# Annotated walk-through: an antibody Fv against a DUF469 domain-containing protein

The target is a DUF469 domain-containing protein from Gammaproteobacteria.

Target sequence: MKDNAKRNRRIRKKLRVDEFKELGFEVSWHFPQGTDDAKIDSVIDGLINDVIEVNGLGFAGGGDLEWEGIVCTQKIGQCTDEQRSAVKAYLEGHSLENVEVTELFDLWWG

Starting design, an antibody Fv (VH and VL): VH: QVQLQESGPGLVAPSQSLSITCTVSGFSHTIHFDNWVRQPPGKGLEWLGMIASKGTKNYNSALKSRLSISKDNSKSQVFLKMNSLHTDDTARYYCARDSGIAILYWGQGTTVTVSS VL: DIVLTQSPASLSASVGETVTITCRASGNIYNYLAWYQQKQGKSPQLLVYYRDNLIDGVPSRFSGSGSGTQYSLKINSLQPDDFGSYYCQHTLYKGTFGGGTKLEIK

Every structure and every statement about binding below comes from computation, not from a laboratory measurement.

## CDR-H3, CDR-H2 and CDR-H1 over the target's strands and C-terminal tail

The first candidate carries the mutation H:L104I, in CDR-H3. (H: and L: mark the binder's heavy and light chains, numbered sequentially along each chain; residues without a prefix belong to the target.) The calculation ranks it level with the starting design, which remains the best design so far. H:L104 lies at the edge of the interface, with only marginal contact to target W108. Isoleucine rests on W108 more firmly, and H:K54 gains a hydrogen bond to target S28. Leucine and isoleucine are both greasy and equal in size, which probably explains why so little changes.

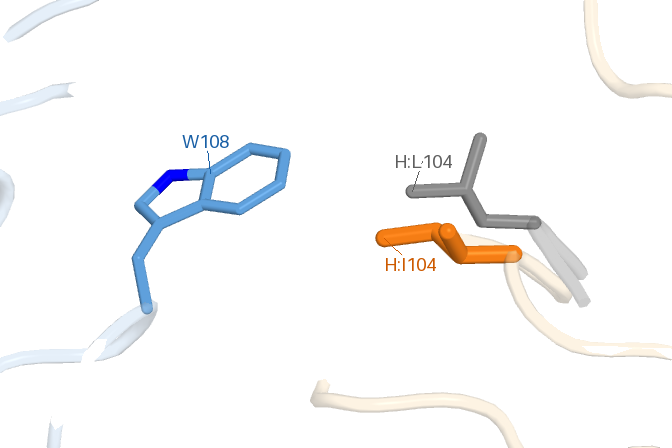
H:L104I in CDR-H3, with the old side chain in gray, the new one in orange and target W108 in blue. These views use one predicted model apiece and draw its polar contacts as dashes; the text follows the consensus of the predictions, so the two can differ.

Next comes H:T56E, in CDR-H2. This candidate is expected to be a far weaker binder, so the mutation is dropped. In the best design so far, H:T56 lies against target W67 and E68, and both its backbone and its side chain hydrogen-bond to E68. With glutamate, the model no longer settles on a trustworthy placement, so there are no new contacts to read. A likely reason is charge: glutamate brings a second negative group close to the negative E68.

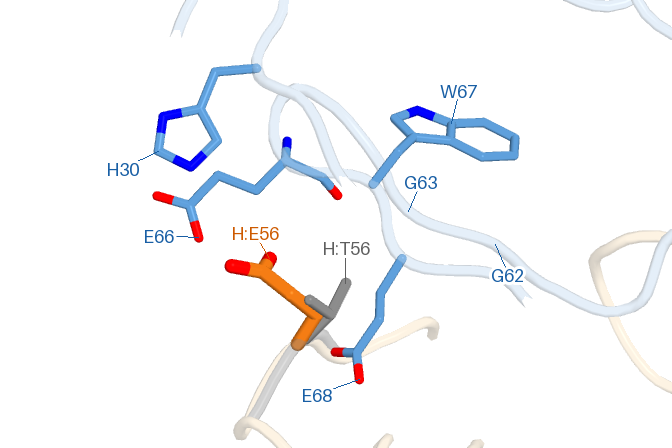
H:T56E laid onto the earlier design's pose, near target W67 and E68.

In CDR-H1, the mutation H:S28T adds one methyl group to a small polar side chain. It is neither favored nor disfavored by the calculation, and the best design so far stands. H:S28 only grazes target W108; threonine grazes W108 and its neighbor W109. A residue with so little contact probably has little influence on the predicted binding, whichever of the two it is.

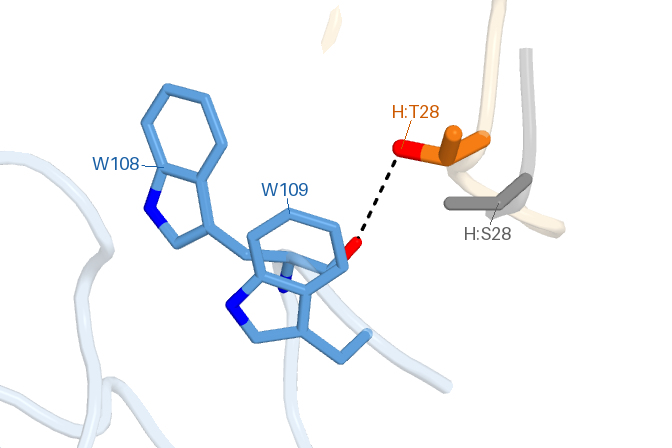
H:S28T in CDR-H1, beside target W108 and W109.

The mutation H:K54T returns to CDR-H2 and swaps a long, positively charged side chain for a short, neutral one. The candidate ranks far lower than the best design so far and is not kept. H:K54 sits among acidic target residues: it lies against E26 and E68, forms a salt bridge with E100, and hydrogen-bonds to E68 through its backbone. The threonine version has no reliable predicted placement. Threonine cannot supply the positive charge that these acids appear to call for, which is the simplest reading of the loss.

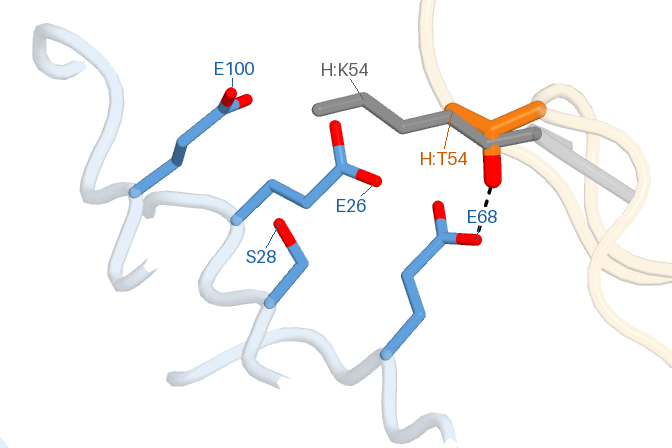
H:K54T in CDR-H2, among target E26, E68 and E100.

H:S28K revisits the CDR-H1 position, this time with a long, charged side chain. Its predicted rank is essentially that of the best design so far, which again stays unchanged. The slight contact between H:S28 and target W108 disappears, and the lysine finds no lasting partner on the target. As with threonine at this position, the likely reason for the flat result is that the side chain sits at the margin and does little either way.

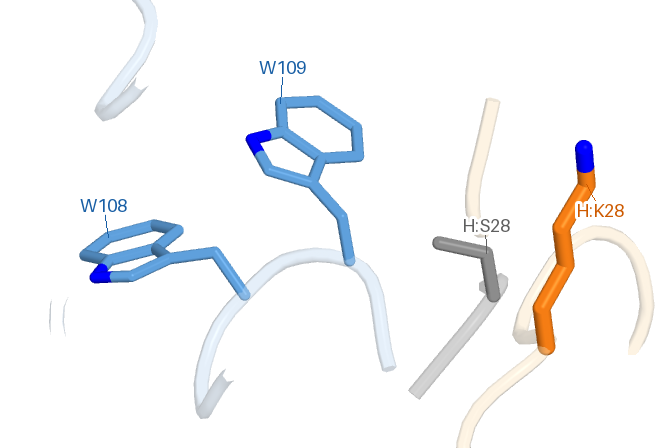
H:S28K in CDR-H1, near target W108 and W109.

The next candidate, H:T56G, removes the CDR-H2 side chain altogether. The calculation sees no real difference, and threonine stays in the best design so far. Glycine keeps the backbone hydrogen bond to target E68 but gives up the side-chain hydrogen bond to E68 and the contact with W67. Elsewhere, the backbone pairing between L:Y93 and target G61 is lost. Since the rank holds, the threonine side chain itself probably contributes little, which fits the idea that glutamate failed here because of what it added.

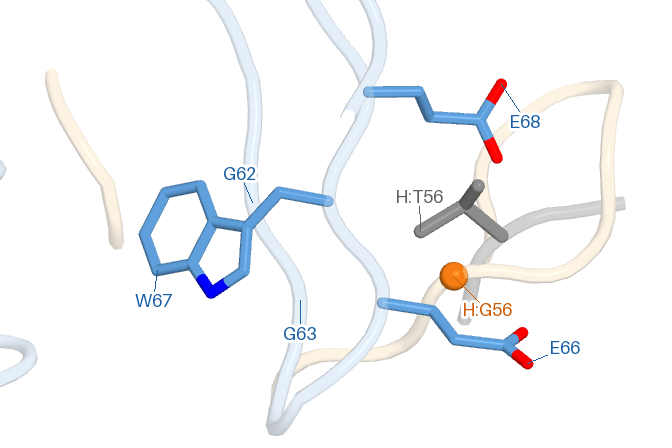
H:T56G in CDR-H2, beside target W67 and E68.

Still on the heavy chain, H:H29F replaces a CDR-H1 histidine with a purely greasy aromatic ring. It is expected neither to help nor to hurt, so histidine remains. H:H29 touches target L107 and W108, and its side chain hydrogen-bonds to their backbone. Phenylalanine keeps the contact with W108 but loses the hydrogen bonds and the contact with L107. One aromatic ring against another at W108 may be enough to make up for them.

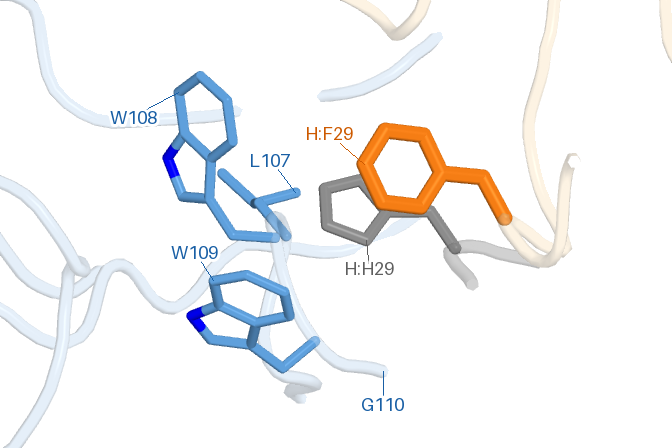
H:H29F in CDR-H1, with target L107 and W108.

H:H29W tries a larger aromatic ring at the same place. This candidate, too, ranks about equal to the best design so far, and the mutation is not carried forward. The picture matches that of phenylalanine: tryptophan rests on target W108, while the hydrogen bonds to the backbone of L107 and W108 are gone. The extra size brings no predicted gain, and the shared feature of all three residues is an aromatic ring facing W108.

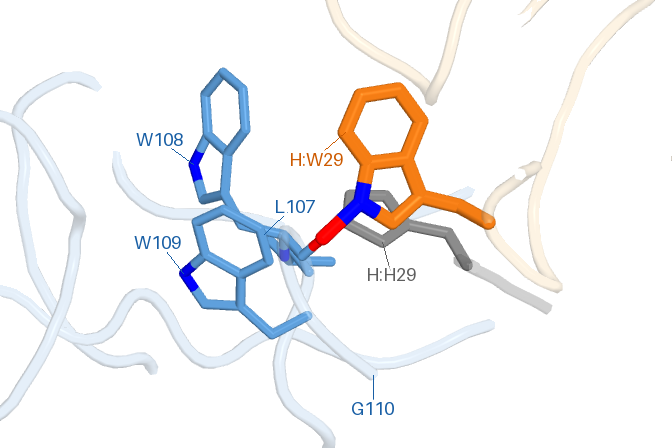
H:H29W in CDR-H1, with target L107 and W108.

## CDR-L1 over the helix, and CDR-H2 at E68

On the light chain, L:Y30V replaces a large, polar aromatic residue in CDR-L1 with a small, greasy one. The candidate is expected to be a stronger binder, and it becomes the best design so far; every later candidate carries L:V30. L:Y30 touches target I48 and N49 on a helix and hydrogen-bonds to N49. Valine gives these up and sits against E53 instead, where L:Y32 also gains contact. L:N53 loses a hydrogen bond to target K75. On balance the contacts do not explain the improvement, since more polar bonds are lost than gained.

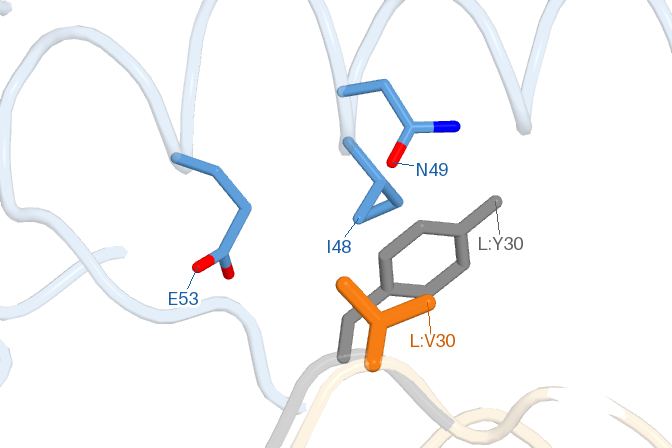
L:Y30V in CDR-L1, with target I48, N49 and E53.

H:A52D puts an acid into CDR-H2, next to the backbone-bonded stretch already described. It is strongly disfavored by the calculation, and alanine stays. H:A52 is a small residue resting against target E68. No dependable placement is predicted for the aspartate version, so its contacts cannot be compared. As with glutamate at H:56, a negative charge brought close to E68 is the probable problem.

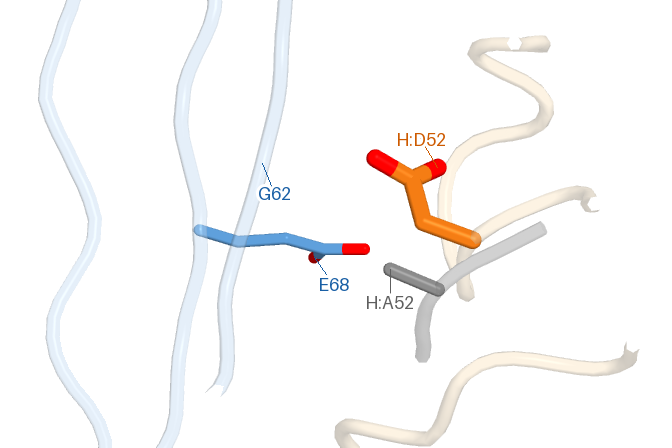
H:A52D in CDR-H2, near target E68.

## Around CDR-L2, and CDR-H2 again

The mutation L:Y49P falls in the light-chain framework, right beside CDR-L2. It is expected to hurt, and it is not kept. L:Y49 has only a slight contact with target Q74, and proline has none that lasts, so the direct loss is small. The changes elsewhere are mixed: H:N58, H:I101 and L:V30 pick up contacts with target G63, G58 and I48, while L:Y32 loses its hydrogen bond to E53, L:V30 its contact with E53, and H:L104 its contact with W108. Proline is rigid and may disturb the neighboring loop, though the contacts do not prove it.

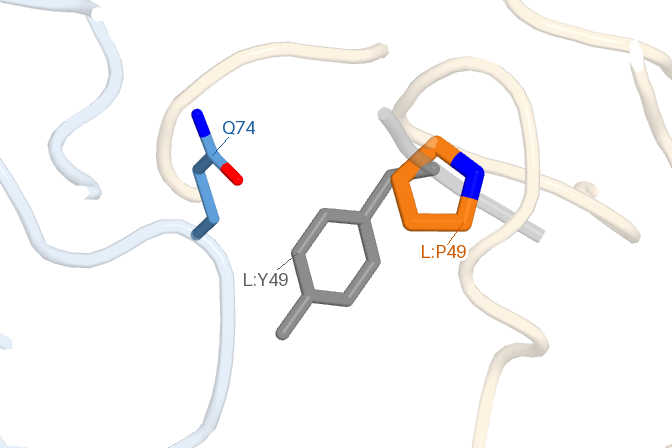
L:Y49P in the light-chain framework, near target Q74.

One residue along, L:Y50S shortens a CDR-L2 side chain. The candidate ranks lower than the best design so far, and tyrosine is retained. L:Y50 hydrogen-bonds to target E53 and Q74 and lies against Q74. Serine still has a hydroxyl group but makes no lasting contact with the target. It is probably just too small to reach what tyrosine reaches.

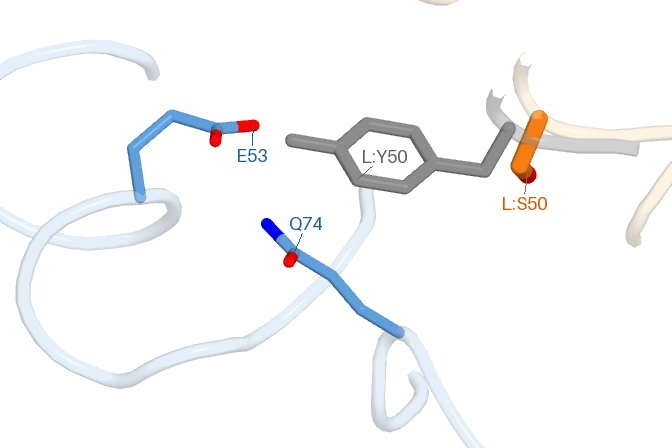
L:Y50S in CDR-L2, with target E53 and Q74.

H:T56Y brings a bulky aromatic residue to the CDR-H2 position already tried with glutamate and glycine. Much weaker binding is predicted, and threonine stays once more. The hydrogen bonds and contact with target E68 vanish; the tyrosine lies on G62 instead and its side chain hydrogen-bonds to the backbone there. L:Y32 also loses its contact with E53. Size is the likely culprit, since glycine, with no side chain at all, is tolerated here.

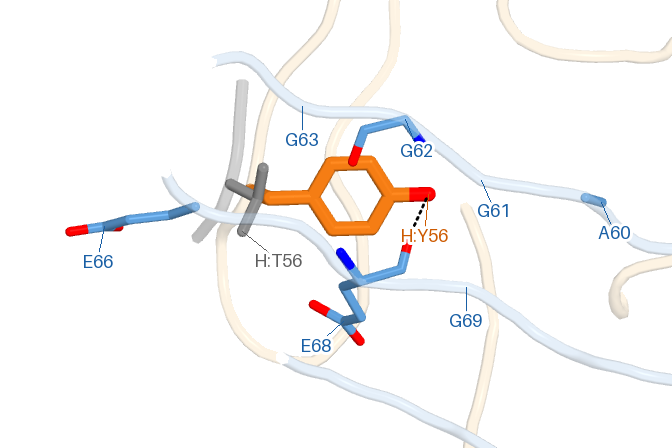
H:T56Y in CDR-H2, with target G62 and E68.

## CDR-L3 against I48 and F59

L:L92D exchanges a greasy CDR-L3 residue for an acid. The predicted effect is a severe loss, and the mutation is discarded. L:L92 sits against target I48 and F59, both greasy. With aspartate the model finds no placement it can stand behind. A charged group is a poor match for such a surface, which probably accounts for the drop.

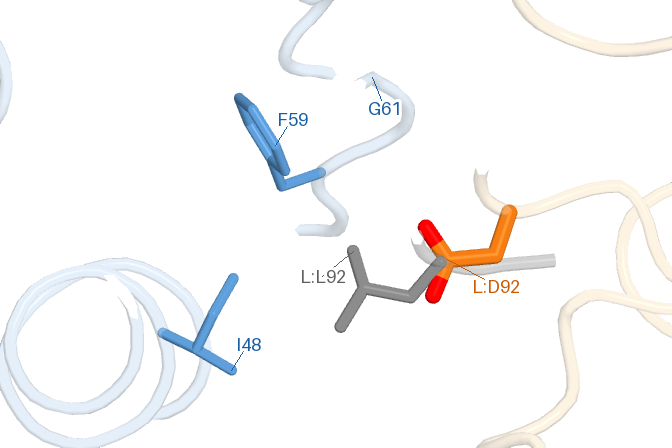
L:L92D in CDR-L3, with target I48 and F59.

L:L92K tests the opposite charge at the same position. This candidate is expected to be a weaker binder, though the loss is smaller than with aspartate, and leucine remains. Lysine keeps contact with target I48 and forms a salt bridge with D45, but no longer touches F59. Around it, H:K54 trades its salt bridge with E100 for one with E26, H:M50 gains contact with G62, and H:L104 and L:Y32 lose contact with W108 and G58. The new salt bridge apparently does not repay the lost greasy contact.

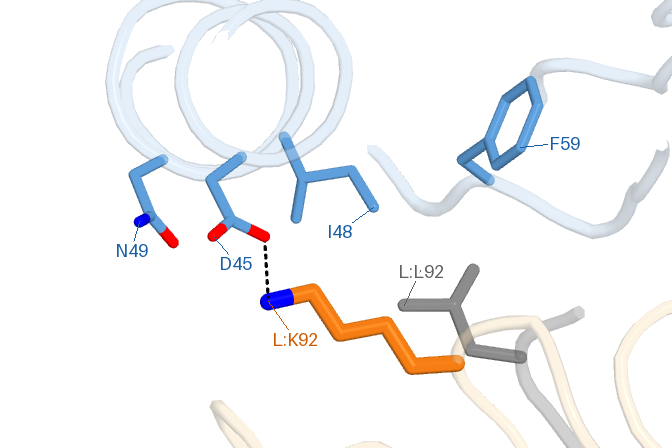
L:L92K in CDR-L3, with target D45, I48 and F59.

## CDR-H3 near E22 and T73

The mutation H:G100R gives a bare position in CDR-H3 a long, positively charged side chain. It is favored by a wide margin and becomes the best design so far, alongside L:Y30V. H:G100 has only faint contact with target A60, I70 and C72. Arginine lies against E22, forms a salt bridge with it, and hydrogen-bonds through its side chain to the backbone of T73. H:T30 also gains contact with F105 and L:N53 a hydrogen bond to K75, while H:L104 loses W108. The opposite charges of arginine and E22 offer the plainest explanation.

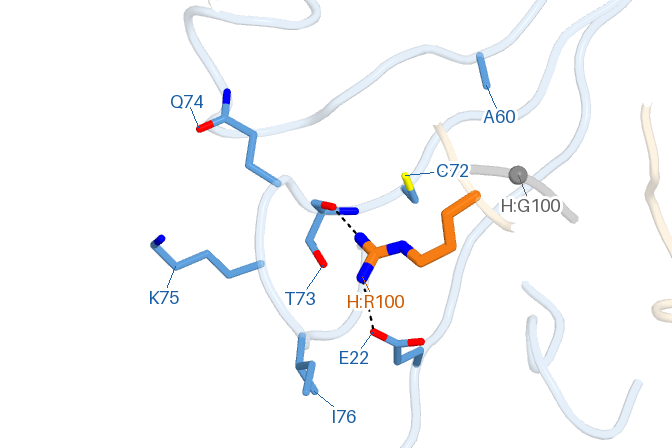
H:G100R in CDR-H3, with target E22 and T73.

The overall best design therefore carries two mutations, L:Y30V and H:G100R, and is expected to be a far stronger binder than the starting design.

Final design: VH: QVQLQESGPGLVAPSQSLSITCTVSGFSHTIHFDNWVRQPPGKGLEWLGMIASKGTKNYNSALKSRLSISKDNSKSQVFLKMNSLHTDDTARYYCARDSRIAILYWGQGTTVTVSS VL: DIVLTQSPASLSASVGETVTITCRASGNIVNYLAWYQQKQGKSPQLLVYYRDNLIDGVPSRFSGSGSGTQYSLKINSLQPDDFGSYYCQHTLYKGTFGGGTKLEIK

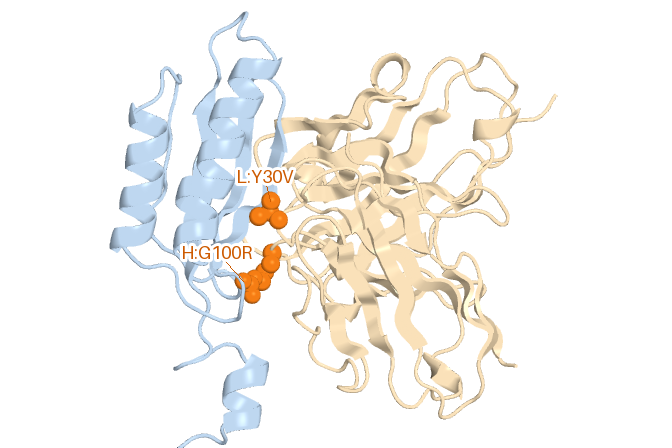
The whole final complex, with the target in pale blue, the binder in pale orange and the side chains that differ from the start as orange spheres.

## What this target wants from a binder

On the heavy-chain side, the predictions favor positive charge facing the target's acids. H:K54 answers E100 beside E26 and E68, and H:R100 answers E22. Close to E68, they disfavor added acids, at both H:52 and H:56. Position H:56 also wants a small residue: threonine and glycine rank alike, while tyrosine ranks far lower.

On the light-chain side, L:92 should stay greasy against I48 and F59, since either charge costs predicted binding. L:50 favors tyrosine over serine for reaching E53 and Q74, though this one comparison cannot separate the ring from the hydroxyl group. Proline at L:49 is best avoided. Valine is preferred to tyrosine at L:30, for reasons the contacts leave open.

The edge near W108 is forgiving. Histidine, phenylalanine and tryptophan are interchangeable at H:29, as are serine, threonine and lysine at H:28, and leucine and isoleucine at H:104.

Other contacts in the final model were never varied, so their importance is untested: H:I31 and H:F33 on the greasy strand surface, L:Y32 at E53 and F59, L:Y93 at G61, and the salt bridges from L:D52 to K75 and L:D56 to R16. Keeping them is the cautious choice.